A histidine sits on an exposed loop of the target, a bacterial 4a-hydroxytetrahydrobiopterin dehydratase, with a lysine beside it and a helix and several strands nearby. The binder is a nanobody, numbered sequentially rather than by an antibody scheme. Every structure and binding effect here is computed, and none is measured.

Target sequence: MEVIPIEQLENYLADMKHWFIEGSSITKNYVFPNFKDAISFVNKIADLAEKENHHPDIKIFNYRNVTISLSTHSAGGVTEKDINFAKSVDSLY

Starting binder: QVQLVESGGGLVQVGGSLRLSCVVSGSNFSNSIIGWYRQAPGKRREMVADINDDGITYYAGSVKGRFTISRDNAKKTSYLQMNNVKPEDTGVYYCRLMYLRSYWGQGTQVTVSS

In silico complex, binder last:
Amino acid sequence: MEVIPIEQLENYLADMKHWFIEGSSITKNYVFPNFKDAISFVNKIADLAEKENHHPDIKIFNYRNVTISLSTHSAGGVTEKDINFAKSVDSLY
Amino acid sequence: QVQLVESGGGLVQVGGSLRLSCVVSGSNFSNSIIGWYRQAPGKRREMVADINDDGITYYAGSVKGRFTISRDNAKKTSYLQMNNVKPEDTGVYYCRLMYLRSYWGQGTQVTVSS
């Protein structure tokens, strides 16, 4: 699994609304009407993460905001696995 | 090359109002998320407000009801209207653009005095 070069990564993200590069990761922020909806979303991502054996960084803050960050640690950056996972996360939203 | 320039900072009395502006060039402003952050001396930079491309906004609890974020896509500008300011609102205010990458301005100082 190879790290996607920056130019190619930007091409992927141009079609992935609100995902952006931050450091060696791709990141998206989601906002929900309330805490319960934010937690429900996190639980859906947890199920996906266990199924795919790929685990994003997840932050819940200000009770209804969820930040998802993805990278492939063994590769040292963003790979196709991260791109595919991010698209699956968007489908759960 | 992406550039973000904040303006409108300065001295404001407790309970007063101030409007900050962030002019963006060199990026796809219309499809971006714009955020405002602030940093007081010795503190970590904290999120104040975000506005996405479809106008949905989010505010930190400490400013909700007092601050309003807006955007004008034609002018590639975001505004932060600060009403009923408090001493704890003192700090350097930065705008942030999130489109493909994250970009920061250099900041504008806001000082709240009694």
């Amino acid at each position: 699994m190879e790290v996607i070069p920056i130019e190619q990564l930007e091409n992927y993200l141009a079609d992935m609304k609100h995902w952006f590069i931050e450091g060696s990761s791709i990141t998206k922020n989601y906002v929900f009407p309330n805490f319960k909806d934010a937690i429900s979303f996190v639980n859906k991502i947890a199920d996906l993460a266990e199924k795919e054996n790929h685990h994003p960084d997840i932050k819940i803050f200000n009770y209804r905001n969820v930040t998802i960050s993805l990278s492939t640690h063994s590769a040292g950056g963003v790979t196709e696995k991260d791109i595919n996972f991010a698209k699956s996360v968007d489908s759960l939203y | 090359q992406v550039q973000l320039v904040e303006s409108g900072g300065g001295l404001v009395q407790v309970g007063g109002s101030l409007r900050l502006s962030c002019v963006v060039s060199g990026s796809n402003f219309s499809n971006s998320i714009i955020g405002w952050y602030r940093q007081a001396p010795g503190k970590r930079r904290e999120m104040v407000a975000d506005i996405n491309d479809d106008g949905i906004t989010y505010y930190a609890g400490s400013v909700k009801g007092r601050f309003t974020i807006s955007r004008d896509n034609a002018k590639k500008t975001s505004y932060l209207q600060m009403n009923n300011v408090k001493p704890e609102d003192t700090g350097v205010y930065y705008c942030r653009l999130m489109y493909l990458r994250s970009y920061w301005g250099q900041g504008t100082q806001v000082t709240v005095s009694s």

That histidine is the target's H18. Each mutant is built on the working design, the best so far, and compared with it. Replacements always belong to the binder.

Q: In the binder's CDR2, D53 forms a salt bridge with target K17 and a hydrogen bond with H18, while Y58 rests on target V31. If D53N and Y58L were made, would predicted binding suffer?

A: Yes, it would. No reliable pose emerges, so the new contacts are unknown. Losing the charge or the aromatic ring could be responsible.

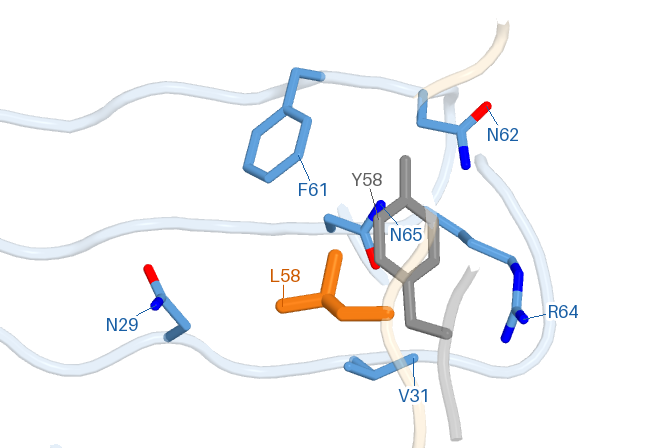
Y58L near target V31, R64 and N65, with the old side chain gray, the new one orange and target residues blue. In every panel, a dashed line is a polar contact in that particular model; the text counts only contacts that most of the models share.

Q: I33 in CDR1 lies against target H18, N52 grazes it, and D53 engages both K17 and H18. What is the impact of I33M, N52G and D53T?

A: Predicted binding strength drops sharply, and the placement becomes uncertain. Three neighbors of H18 change at once, so none can be singled out.

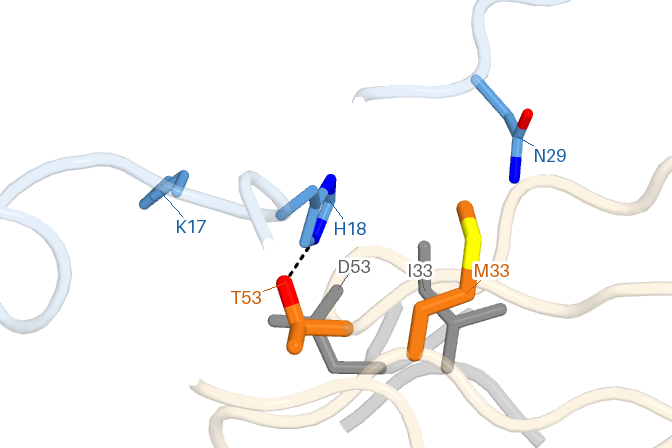
D53T and I33M with target K17, H18 and N29.

Q: L100 in CDR3 leans on target L13 and A14 and hydrogen-bonds to I21, backbone to backbone. What would you expect from L100A, with D53F at the K17 contact and Y58L at V31?

A: Expect much weaker binding, with no trustworthy pose. Alanine may leave a gap against the helix, though the CDR2 replacements could matter as much.

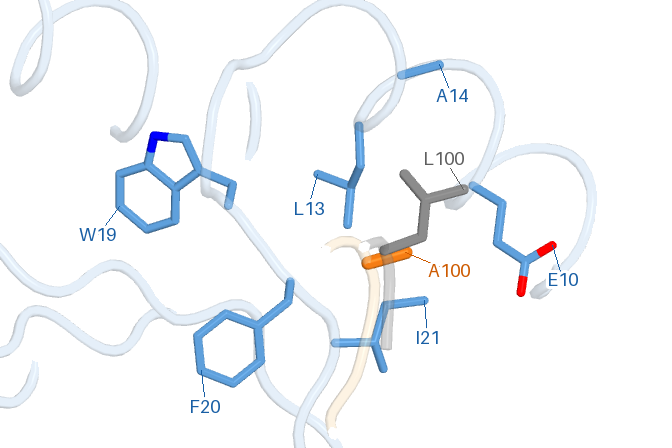
L100A, laid onto the earlier design's pose, with target L13, A14 and I21.

Q: R101 in CDR3 touches target I6 and forms a salt bridge with E10. Were the binder to carry R101G, how would it fare?

A: Likely far worse than the working design, and the model cannot place it convincingly. Glycine offers no side chain to either partner and may also loosen the loop.

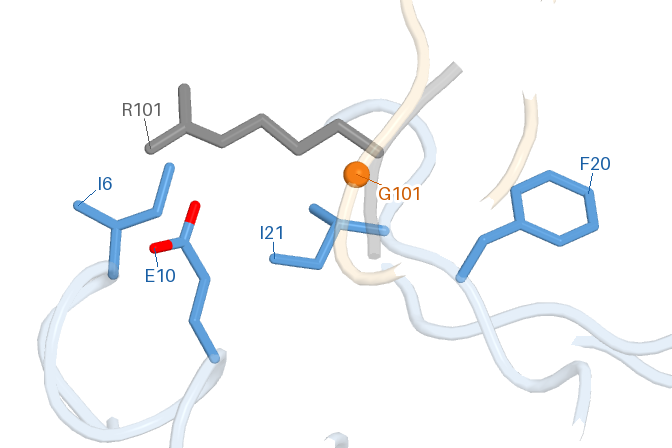
R101G with target I6, E10 and I21.

Q: Is R101H, at that same contact with I6 and E10, predicted to bind more weakly or more strongly?

A: More strongly, by prediction, and it becomes the working design. Histidine hydrogen-bonds to E10 and lies against both I6 and I21. A compact polar ring seems to serve the acid and its nonpolar neighbors together, without needing a salt bridge.

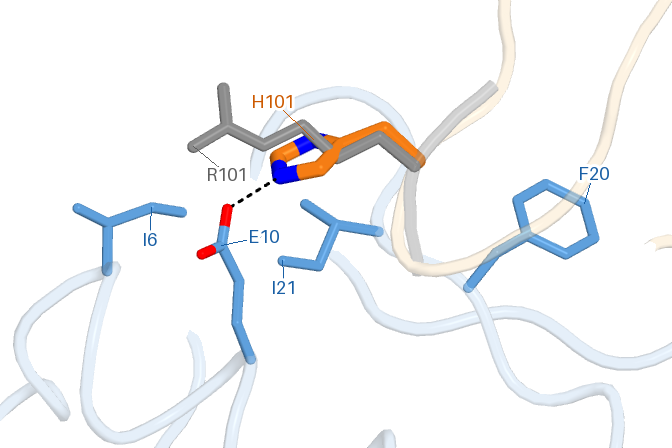
R101H with target I6, E10 and I21.

Q: N52 skims target H18, Y58 rests on V31, and L100 now touches E10 and L13 while keeping its backbone bond to I21. If N52T, Y58N and L100I were made, would predicted binding suffer?

A: No, it would improve, and all three carry forward. T52 settles against H18, N58 keeps V31 and adds hydrogen bonds to target R64 and N65, and I100 also reaches A14. Binder Y59 regains a backbone bond to target N62, while H101 leaves I6. Closer packing and new polar bonds may both help, but the credit cannot be divided.

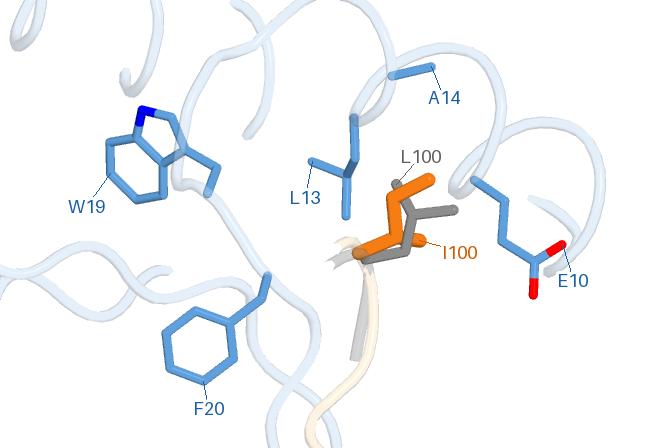
L100I with target E10, L13 and A14.

Q: N58 touches target V31 and hydrogen-bonds to R64 and N65. What is the impact of N58Q?

A: Predicted binding strength is essentially unaffected, so N58 stays. The longer amide keeps V31 and N65 but loses R64, which suggests that this bond is dispensable.

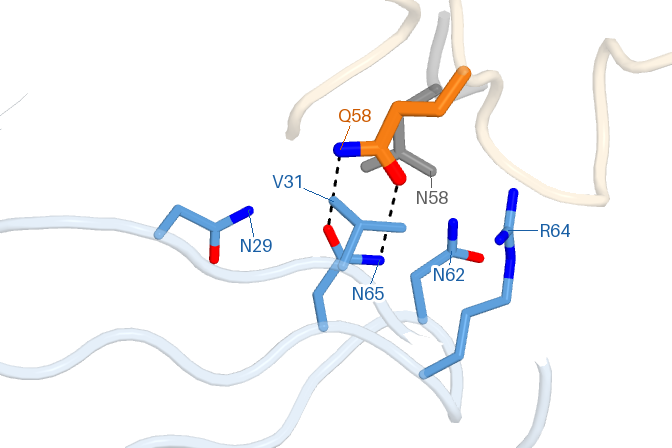
N58Q with target V31, R64 and N65.

Q: H101 hydrogen-bonds to target E10 and lies against E10 and I21. What would you expect from H101L?

A: Expect weaker binding. Leucine keeps only I21. It cannot donate a side-chain hydrogen bond, so the lost link to E10 is a plausible cause.

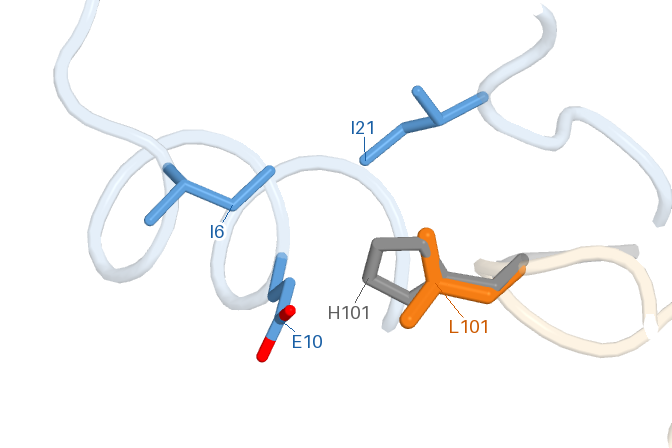
H101L with target I6, E10 and I21.

Q: D53 pairs with target K17 and H18, and H101 with E10 and I21. How would a binder carrying D53I and H101N fare?

A: Likely far worse than the working design, with no dependable pose. Isoleucine cannot make aspartate's polar bonds, and asparagine lacks histidine's ring, so both contacts may suffer.

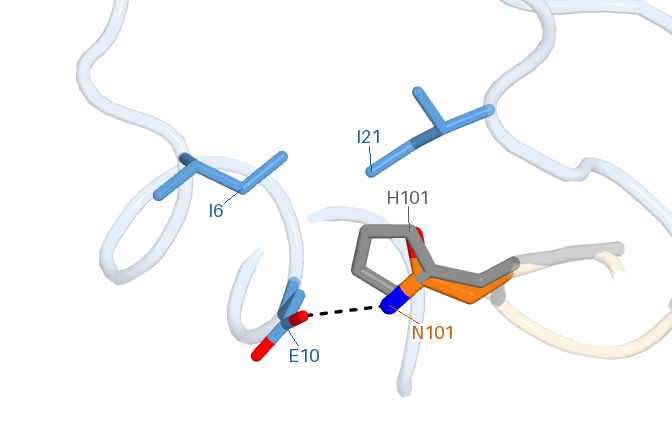
H101N with target I6, E10 and I21.

Q: Y59 in CDR2 bonds to target N62 through its backbone, and I100 covers E10, L13 and A14 while bonding to I21. Is the mutant with Y59E and I100Y predicted to bind more weakly or more strongly?

A: Much more weakly, by prediction. Both positions keep their contacts and H101 regains I6, but D53 loses its salt bridge to K17. These contacts hardly explain so large a drop; tyrosine's bulk or the added charge might.

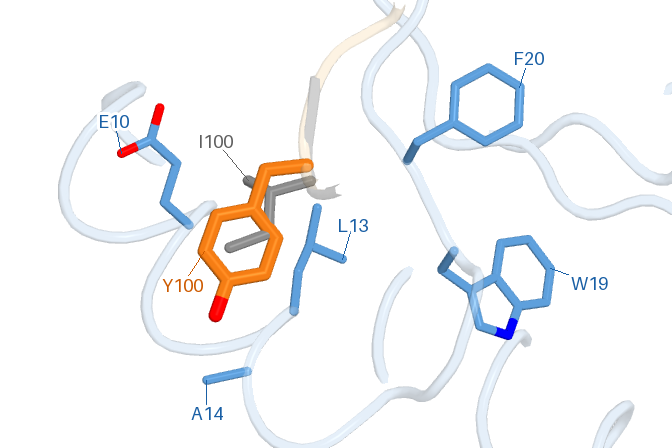
I100Y with target E10, L13 and A14.

Q: S32 in CDR1 only brushes target H18. If S32M were made, would predicted binding suffer?

A: Yes, it would. Methionine finds no lasting partner, and the salt bridge between D53 and K17 disappears. The larger side chain may disturb the binder's own loops.

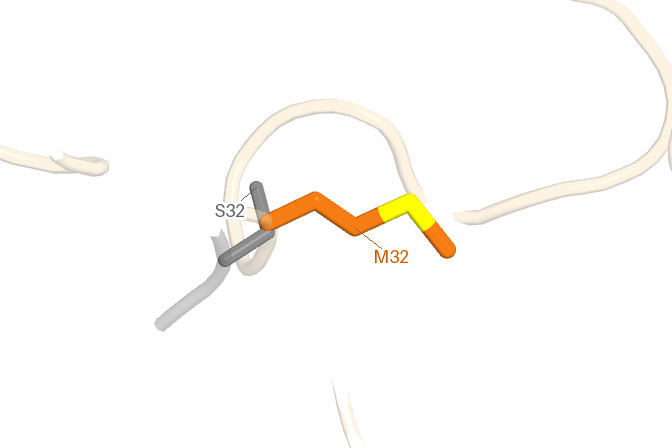
S32M, with no target residue close enough to be drawn.

Q: I33 lies against target H18, Y59 bonds to N62 by its backbone, and M98 in CDR3 rests on F20. What is the impact of I33F, Y59F and M98F?

A: Predicted binding strength falls steeply. All three phenylalanines keep the old partners, yet binder T52 loses H18. The rigid rings at 33 and 98 may crowd the interface, though neither is tried alone.

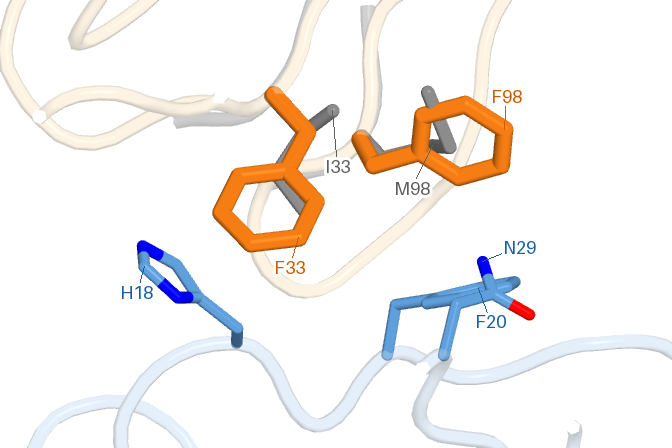
I33F and M98F with target H18 and F20.

Q: D53 engages target K17 and H18, its neighbor D54 grazes K17, and I100 sits on the helix at E10, L13 and A14. What would you expect from D53H, D54L and I100T?

A: Expect far weaker binding, with no credible pose. Both acids near K17 are gone and the helix meets a smaller, more polar side chain; either could be costly.

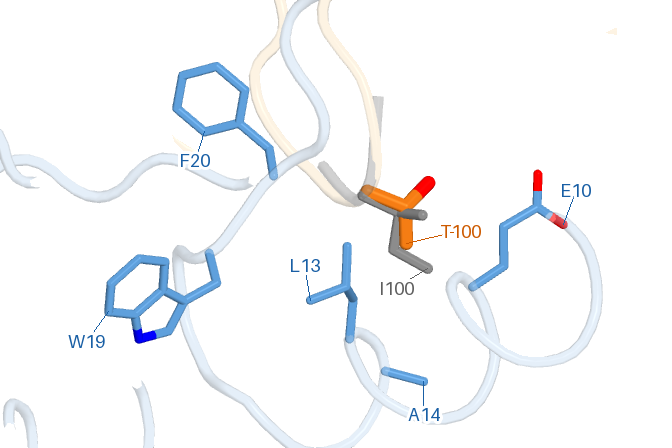
I100T, laid onto the earlier design's pose, with target E10, L13 and A14.

Q: With D53 facing target K17 and H18, and I100 facing L13 and A14, how would a binder carrying D53Y and I100F fare?

A: Likely far worse than the working design, and the placement is unreliable. Aromatic rings may be too bulky for one or both spots.

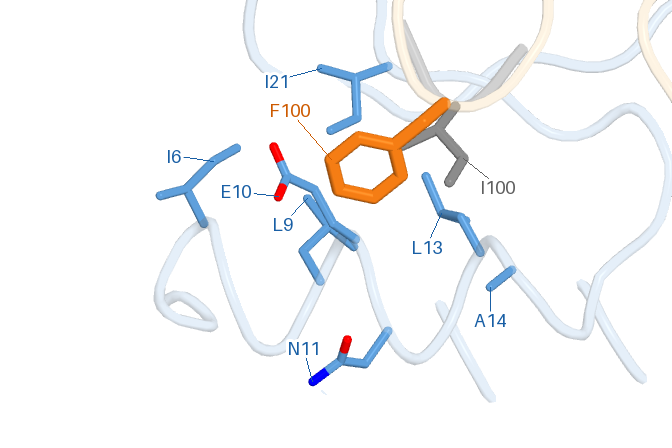
I100F, laid onto the earlier design's pose, with target E10, L13, A14 and I21.

Q: Is D53L alone, replacing the aspartate that bonds to target K17 and H18, predicted to bind more weakly or more strongly?

A: More weakly, as modelled. Leucine lies against both residues, and binder D54 takes over the salt bridge to K17. Since a bridge survives, the missing hydrogen bond to H18 may be the real cost.

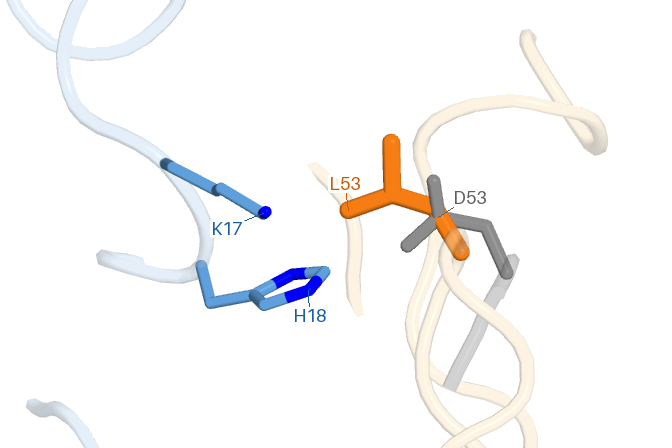
D53L with target K17 and H18.

Q: S102 in CDR3 rests on target F20. If S102G were made, would predicted binding suffer?

A: No, it would hold roughly steady, and S102 stays. Glycine only skims F20 and I21, while the binder's framework M47 picks up target F61. The serine seems to contribute little, or the new contact compensates.

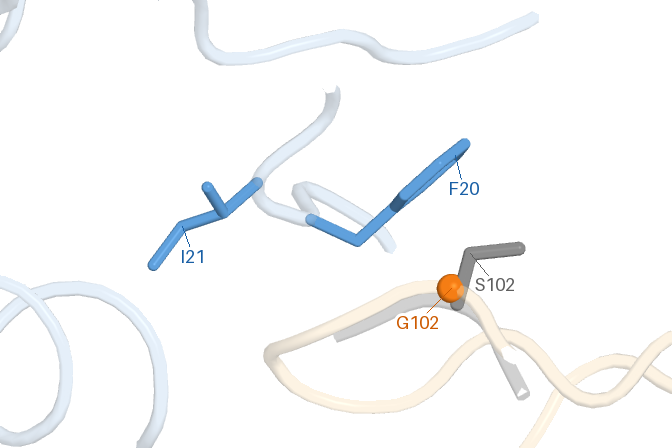
S102G with target F20 and I21.

Q: I33 touches target H18, and R96 in CDR3 lies on F20 and forms a salt bridge with E22. What is the impact of I33L and R96Y?

A: Predicted binding strength decreases. Neither new residue holds a stable contact, although D54 gains a salt bridge to K17. Tyrosine cannot match E22's charge, and leucine's different branching may miss H18.

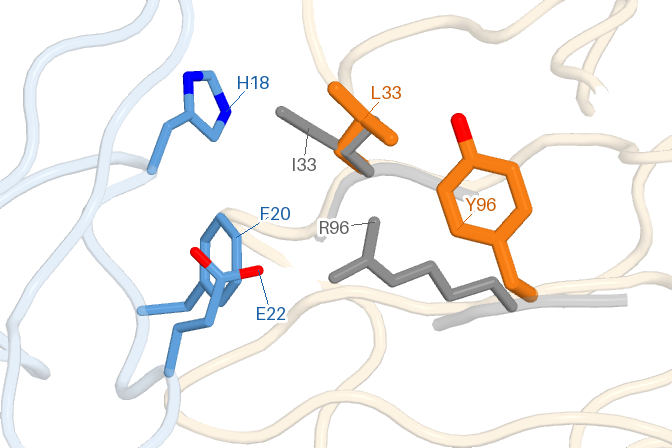
R96Y and I33L with target H18, F20 and E22.

Q: In CDR1, N31 grazes target K17 and H18, and S32 grazes H18. What would you expect from N31K and S32A?

A: Expect stronger binding; both replacements are kept. Neither holds a lasting contact with the target, and D53 loses its salt bridge to K17, so the contacts do not explain the gain. A change in CDR1's own shape is one possibility.

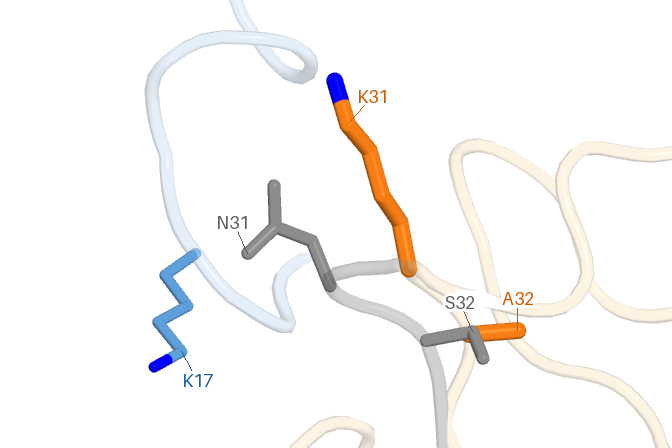
N31K and S32A near target K17.

The best design overall carries N31K, S32A, N52T, Y58N, L100I and R101H. It is predicted to bind far better than the start, with a confidently modelled interface.

Final binder: QVQLVESGGGLVQVGGSLRLSCVVSGSNFSKAIIGWYRQAPGKRREMVADITDDGITNYAGSVKGRFTISRDNAKKTSYLQMNNVKPEDTGVYYCRLMYIHSYWGQGTQVTVSS

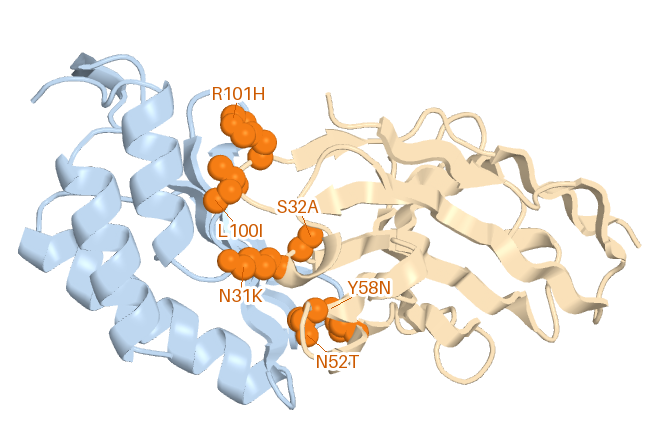
The whole final complex, with the target pale blue, the binder pale orange and side chains that differ from the start as orange spheres.

The predictions favor a binder that surrounds target H18 with modest side chains: I33 and T52 for packing, and D53 for a hydrogen bond. The salt bridge to K17 appears optional, since the best design lacks it.

In CDR3, they favor a medium, branched nonpolar residue at 100, lying on target L13 and A14 with its backbone bonded to I21. Position 101 needs a hydrogen-bond donor for E10 that can also cover I21, and histidine does best among those tried. M98 and R96 cover target F20, with the arginine also pairing with E22. In CDR2, either amide at 58 suits target V31 and N65, while the backbone at 59 and framework position 61 holds N62.

The predictions disfavor glycine or leucine at 101, methionine at 32, and giving up the aspartate at 53. Mutants with aromatic rings at 33, 96, 98 or 100, or with alanine or threonine at 100, also fare poorly, though always alongside other replacements, so those warnings are less certain.